# Side-chain swaps in an antibody Fv against a MerR family regulator

The starting design is an antibody Fv, with chains VH and VL, modelled against a bacterial MerR family transcriptional regulator. All structures and outcomes here are computer predictions, and real binding may differ.

Target: MKTIDLQAFLLDSRIERVVLERWIARRWVLSIDDDGQPVLTDADAARACFIRDLTRDFGVNDEGIDLVLHLVDQLHGLRRMLADVRVQLDTVSPGQRDSTG

Starting design: VH: EVQLQESGPSLVKPSQTLSLTCSVTGDSISSRSWSWIRKFPGNKLEYMGYISSKGFTGYHPSLKSRISITRDTSKNQYYLQLNSVTTEDTATYYCARGNLDYWGQGTSVTVSS VL: DIVLTQSPATLSVTPGDSVSLSCRASQSVNKYLHWYQQKSHESPRLLIKYASTLQSGIPSRFSGSGSGTDFTLSINSVETEDFGMYFCQQSYTDLFTFGGGTKLEIK

Numbering runs sequentially along each chain. Binder residues carry the prefix VH or VL, and residues without one belong to the target.

On the heavy side, CDR-H2 lies against helical L11 and D12 and reaches R14 in the following loop, while VH R32 forms a salt bridge with D5. On the light side, CDR-L1 and CDR-L3 meet helical R17, V18 and E21, CDR-L3 also covers Q7 and L11, and CDR-L2 touches D35 and Q37. Each variant is built on, and compared with, the best design so far, called the incumbent.

1. VH F56Y adds a hydroxyl to a CDR-H2 ring that rests on D12 and R14. For this variant, predicted association with the target is on par with the incumbent's, and the swap is not kept. Tyrosine covers the same residues, so the hydroxyl appears to add little.

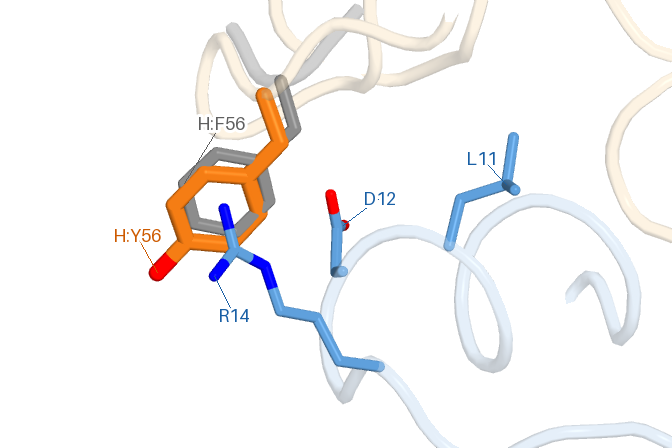
VH F56Y beside L11, D12 and R14, with the old side chain in gray, the new one in orange and target residues in blue. The close-ups each come from a single predicted structure, whose polar contacts are dashed; a bond that most other predictions lack is treated as absent in the text.

2. VL N30D + Y50N alters a CDR-L1 asparagine hydrogen-bonded to E21 and a CDR-L2 tyrosine lying against Q37. The variant is predicted to underperform the incumbent by a wide margin and is dropped. The model cannot place it reliably on the target. Aspartate may repel E21, and asparagine may be too small to cover Q37, but the two effects cannot be separated.

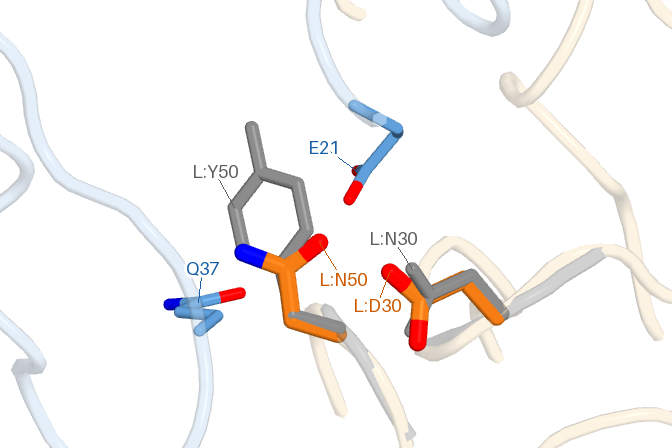
VL N30D + Y50N, laid onto the incumbent's pose, with E21 and Q37.

3. VH F56W enlarges the ring that sits on D12 and R14. In the model, this mutant looks like a wash, so the incumbent stays. Tryptophan keeps the packing and adds a hydrogen bond to the D12 backbone, while VL T53 loses its bond to D35. The position seems to accept aromatic rings of different sizes.

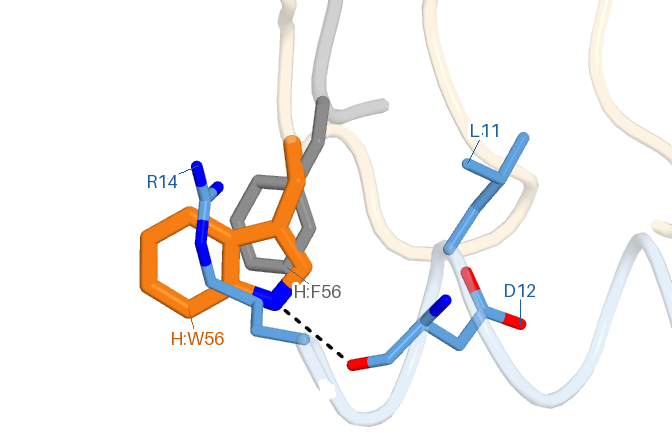
VH F56W with L11, D12 and R14.

4. VL D94E lengthens an acidic CDR-L3 side chain that packs against L11. Predicted association is favored over the incumbent's, and the variant takes its place. The glutamate only grazes L11. Moving a charge away from a hydrophobic side chain could help, but the contacts do not really explain the gain.

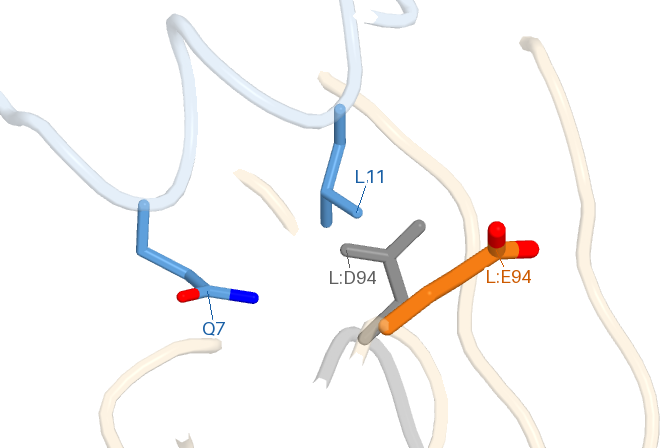
VL D94E with Q7 and L11.

5. VH S33P replaces a CDR-H1 serine that only brushes Q7, A8 and L11. The binder bearing it outperforms the incumbent in the prediction, and the swap is carried forward. Proline packs against A8 and L11, probably giving these nonpolar residues a better partner, and it may also stiffen the loop.

Other contacts shift too. VL Y32 moves its hydrogen bond from E21 to R17, and VL Y92 gains a backbone bond to R17 and packing on E21. The VH R32 salt bridge to D5 disappears, as does a hydrogen bond between VL Y50 and Q37.

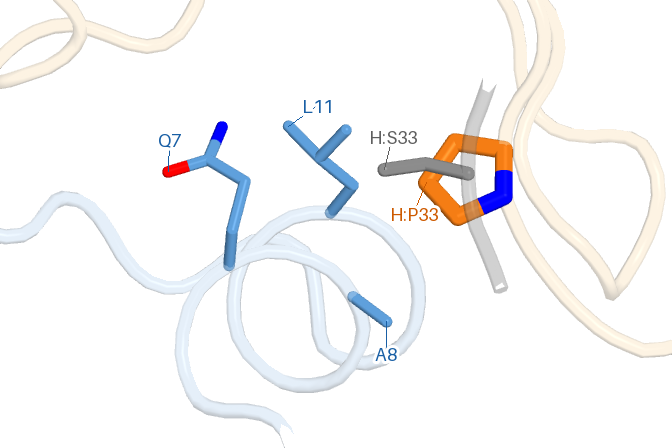
VH S33P with Q7, A8 and L11.

6. VH F56I + VL Y92A replaces two aromatic residues. The first rests on D12 and R14; the second, in CDR-L3, covers R17, V18 and E21 and hydrogen-bonds to E21 and, through its backbone, to R17. This mutant looks like a large step backward in the model and is discarded. No dependable pose emerges. Lost ring surface is a plausible cause, though either swap could be responsible.

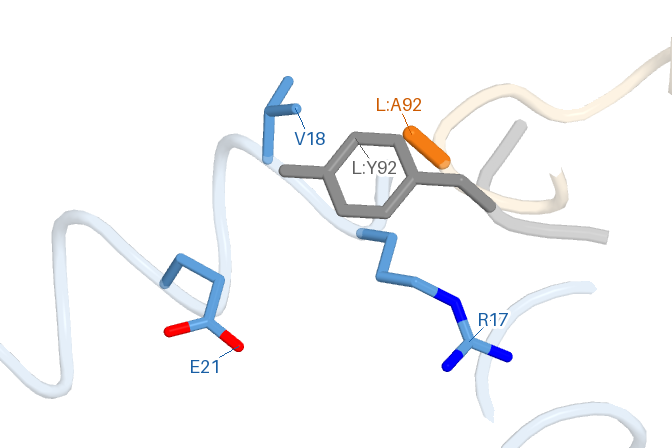
The VL Y92A swap with R17, V18 and E21.

7. VH S52N enlarges a CDR-H2 serine that sits against L11 and hydrogen-bonds to D12. Computed association is strongly disfavored relative to the incumbent's, so the serine stays. Asparagine bonds to the backbone of L11 and D12 and packs on D12, while VH P33 reaches D12 and VL S91 bonds to Q7. However, VH K54 and VH F56 both lose their hold on D12. The larger side chain probably displaces its neighbors, at a cost the new bonds do not repay.

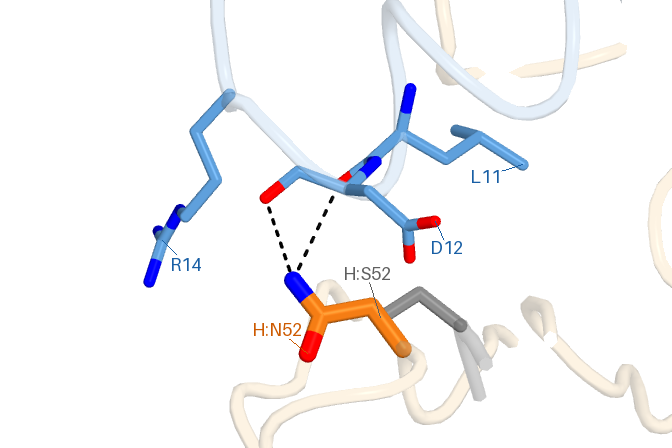
VH S52N with L11, D12 and R14.

8. VH S52K puts a long, positive side chain in place of the same serine, next to L11 and D12. The variant is predicted to fall far short of the incumbent and is set aside. Its position on the target is uncertain. Although lysine complements the charge of D12, this result and the asparagine result both suggest that there is room only for a small residue.

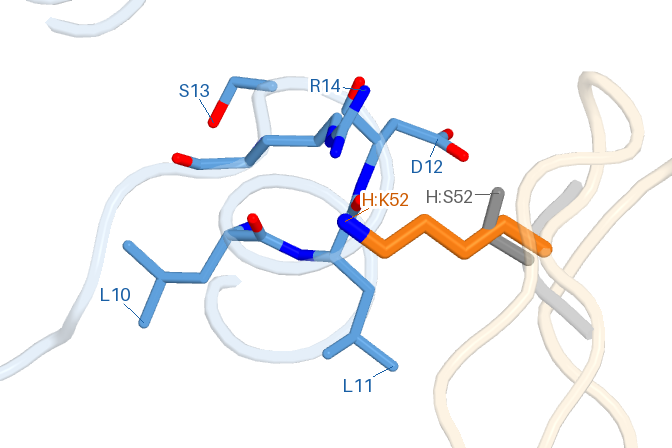
VH S52K, laid onto the incumbent's pose, with the target segment from L10 to R14.

9. VL N30D + Y92E changes an asparagine now only skimming E21 and G36, along with the tyrosine that covers R17, V18 and E21. As modelled, the mutant looks like a major setback and is not kept. It has no well-defined pose. Placing acids near E21 may cause repulsion, and the tyrosine's packing surface is removed as well. Neither swap is tested alone.

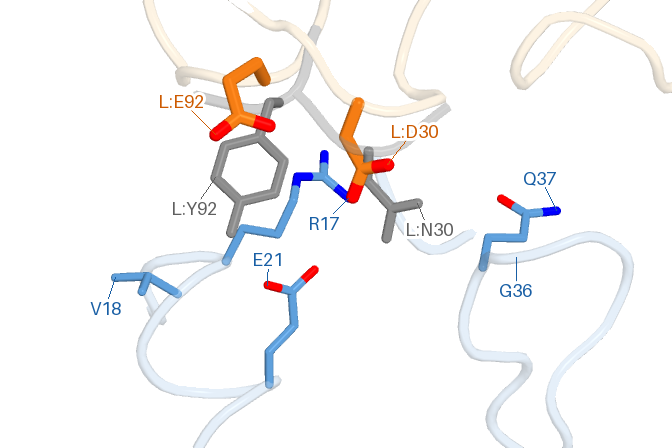
VL N30D + Y92E with R17, V18, E21, G36 and Q37.

10. VH S53R + F56Y changes a CDR-H2 serine that bonds to D12 through both backbone and side chain, together with the ring on D12 and R14. Predicted association is favored over the incumbent's, and both swaps are carried forward. Arginine keeps the backbone bond, forms a salt bridge with D12 and packs on A8 and D12, while tyrosine makes the same contacts as phenylalanine. Since VH F56Y alone was neutral in an earlier background, arginine is the likelier source of the gain.

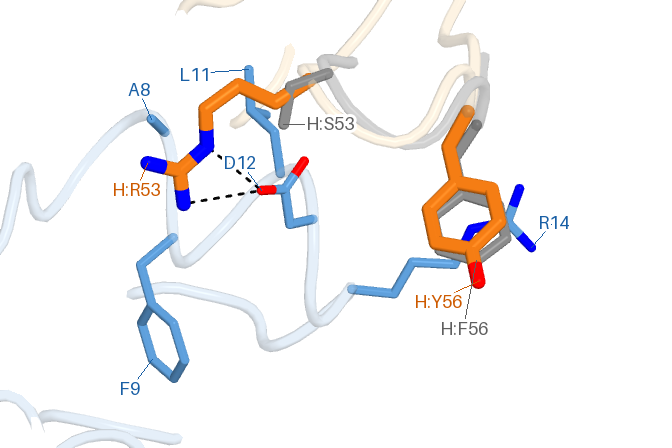
VH S53R + F56Y with A8, F9, L11, D12 and R14.

11. VH K54E reverses the charge of a CDR-H2 lysine that lies against D12 and bonds to it through the backbone. The binder bearing it is expected to underperform the incumbent badly, and the lysine is retained. The model finds no convincing placement. Glutamate could in principle make the same backbone bond, so repulsion from D12 is the more likely problem.

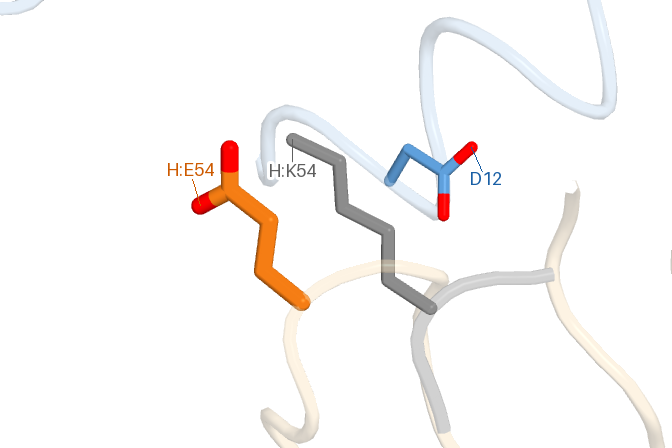
VH K54E beside D12.

12. VH N99S + VL Y32E alters a CDR-H3 asparagine at the fringe of Q7 and a CDR-L1 tyrosine that packs against and hydrogen-bonds to R17. In the prediction, this mutant looks like a long step backward and is dropped. The serine remains marginal to Q7. Glutamate packs on R17 and forms a salt bridge with it, but VL S91 and VL Y92 lose their backbone bonds to that arginine. The ring may hold R17 in position for those bonds, although a cost from the VH swap cannot be excluded.

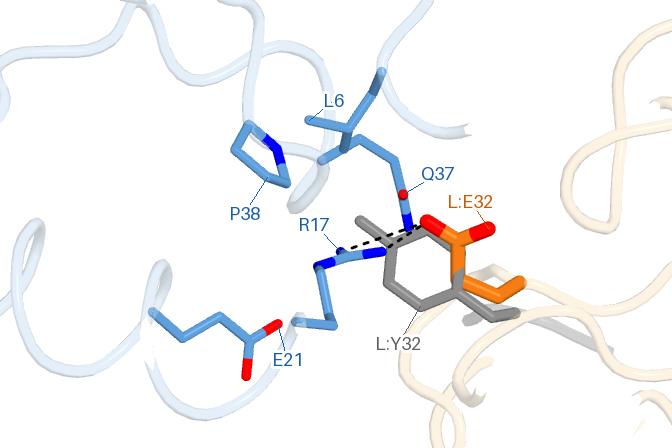
The VL Y32E swap with L6, R17, E21, Q37 and P38.

13. VL F96Y adds a hydroxyl to the CDR-L3 ring that rests on Q7. Modelled association is on par with the incumbent's, and the swap is not adopted. Tyrosine keeps the packing and adds a hydrogen bond to Q7. That bond may merely replace one that either group would otherwise make with water.

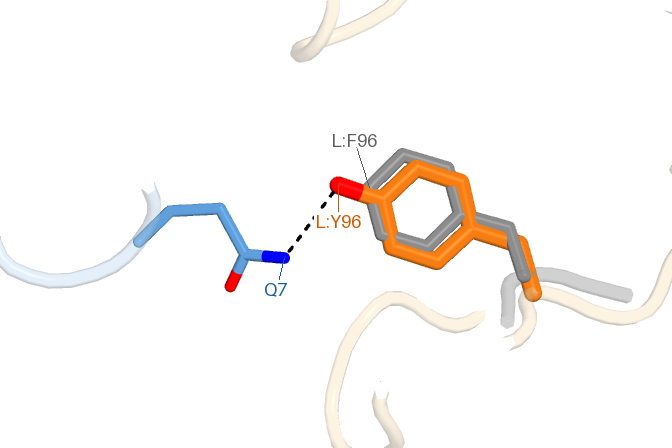
VL F96Y beside Q7.

14. VH R53N replaces the arginine that packs on A8 and holds D12 by packing, a salt bridge and a backbone bond. The variant underperforms the incumbent in the prediction, so arginine stays. Asparagine makes only glancing contact with D12. With VH Y56 unchanged, this comparison isolates the value of arginine, which probably lies in its reach and charge.

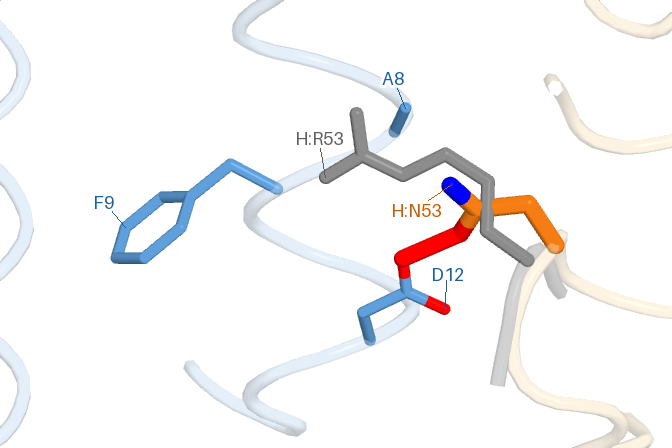
VH R53N with A8, F9 and D12.

15. VL Y32E + S91T changes the tyrosine that packs against and bonds to R17, and a CDR-L3 serine whose backbone bonds to the same residue. The mutant looks like a severe loss in the model and is discarded. No trustworthy pose is found. Both variants containing VL Y32E fare poorly, which casts suspicion on that swap, but threonine's extra methyl group could also crowd the site.

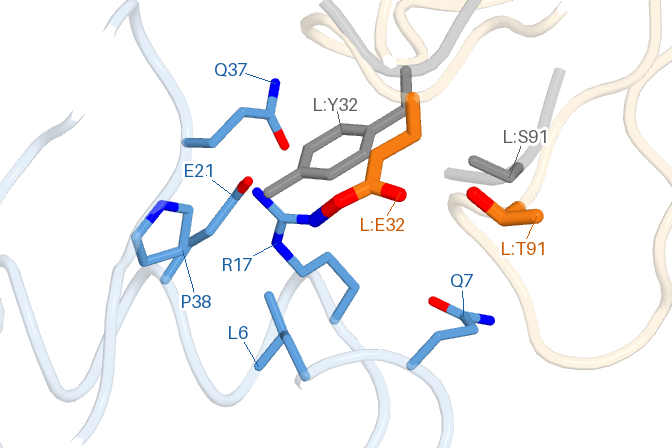
VL Y32E + S91T with L6, Q7, R17, E21, Q37 and P38.

The best design is variant 10, which carries VH S33P + S53R + F56Y and VL D94E. It is predicted to be far better than the starting design, with moderate confidence in the modelled interface.

Final design: VH: EVQLQESGPSLVKPSQTLSLTCSVTGDSISSRPWSWIRKFPGNKLEYMGYISRKGYTGYHPSLKSRISITRDTSKNQYYLQLNSVTTEDTATYYCARGNLDYWGQGTSVTVSS VL: DIVLTQSPATLSVTPGDSVSLSCRASQSVNKYLHWYQQKSHESPRLLIKYASTLQSGIPSRFSGSGSGTDFTLSINSVETEDFGMYFCQQSYTELFTFGGGTKLEIK

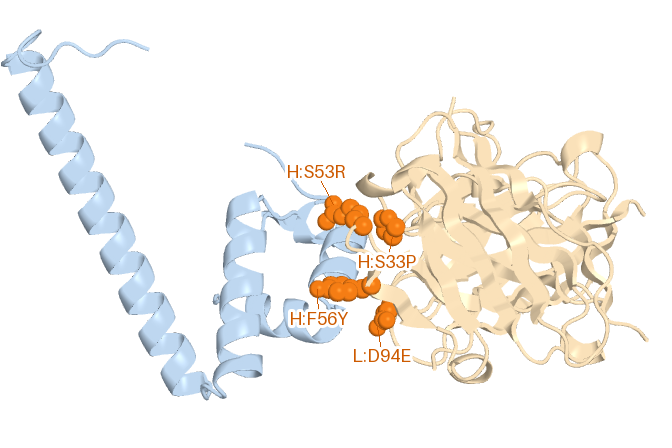
The whole final complex, with the target in pale blue, the binder in pale orange and side chains that differ from the start as orange spheres.

Around A8, L11 and D12, the predictions favor a close fit and positive charge. They prefer proline at VH 33 against the nonpolar residues, a small serine at VH 52, arginine at VH 53 to pair with D12, and lysine at VH 54. VH Y50 adds packing on L11, and phenylalanine, tyrosine or tryptophan serves about equally at VH 56.

Around R17 and E21, they favor keeping tyrosines at VL 32 and VL 92 and the backbone bonds from VL 91 and VL 92 to R17, though this evidence comes from paired swaps. Either phenylalanine or tyrosine at VL 96 covers Q7, and glutamate is preferred to aspartate at VL 94 for reasons that remain unclear.

The changes to avoid, on these predictions, are added bulk at VH 52, negative charge near D12 and probably near E21, and the loss of aromatic packing. A new hydrogen bond or salt bridge is not enough to improve a design, especially when it displaces the contacts around it.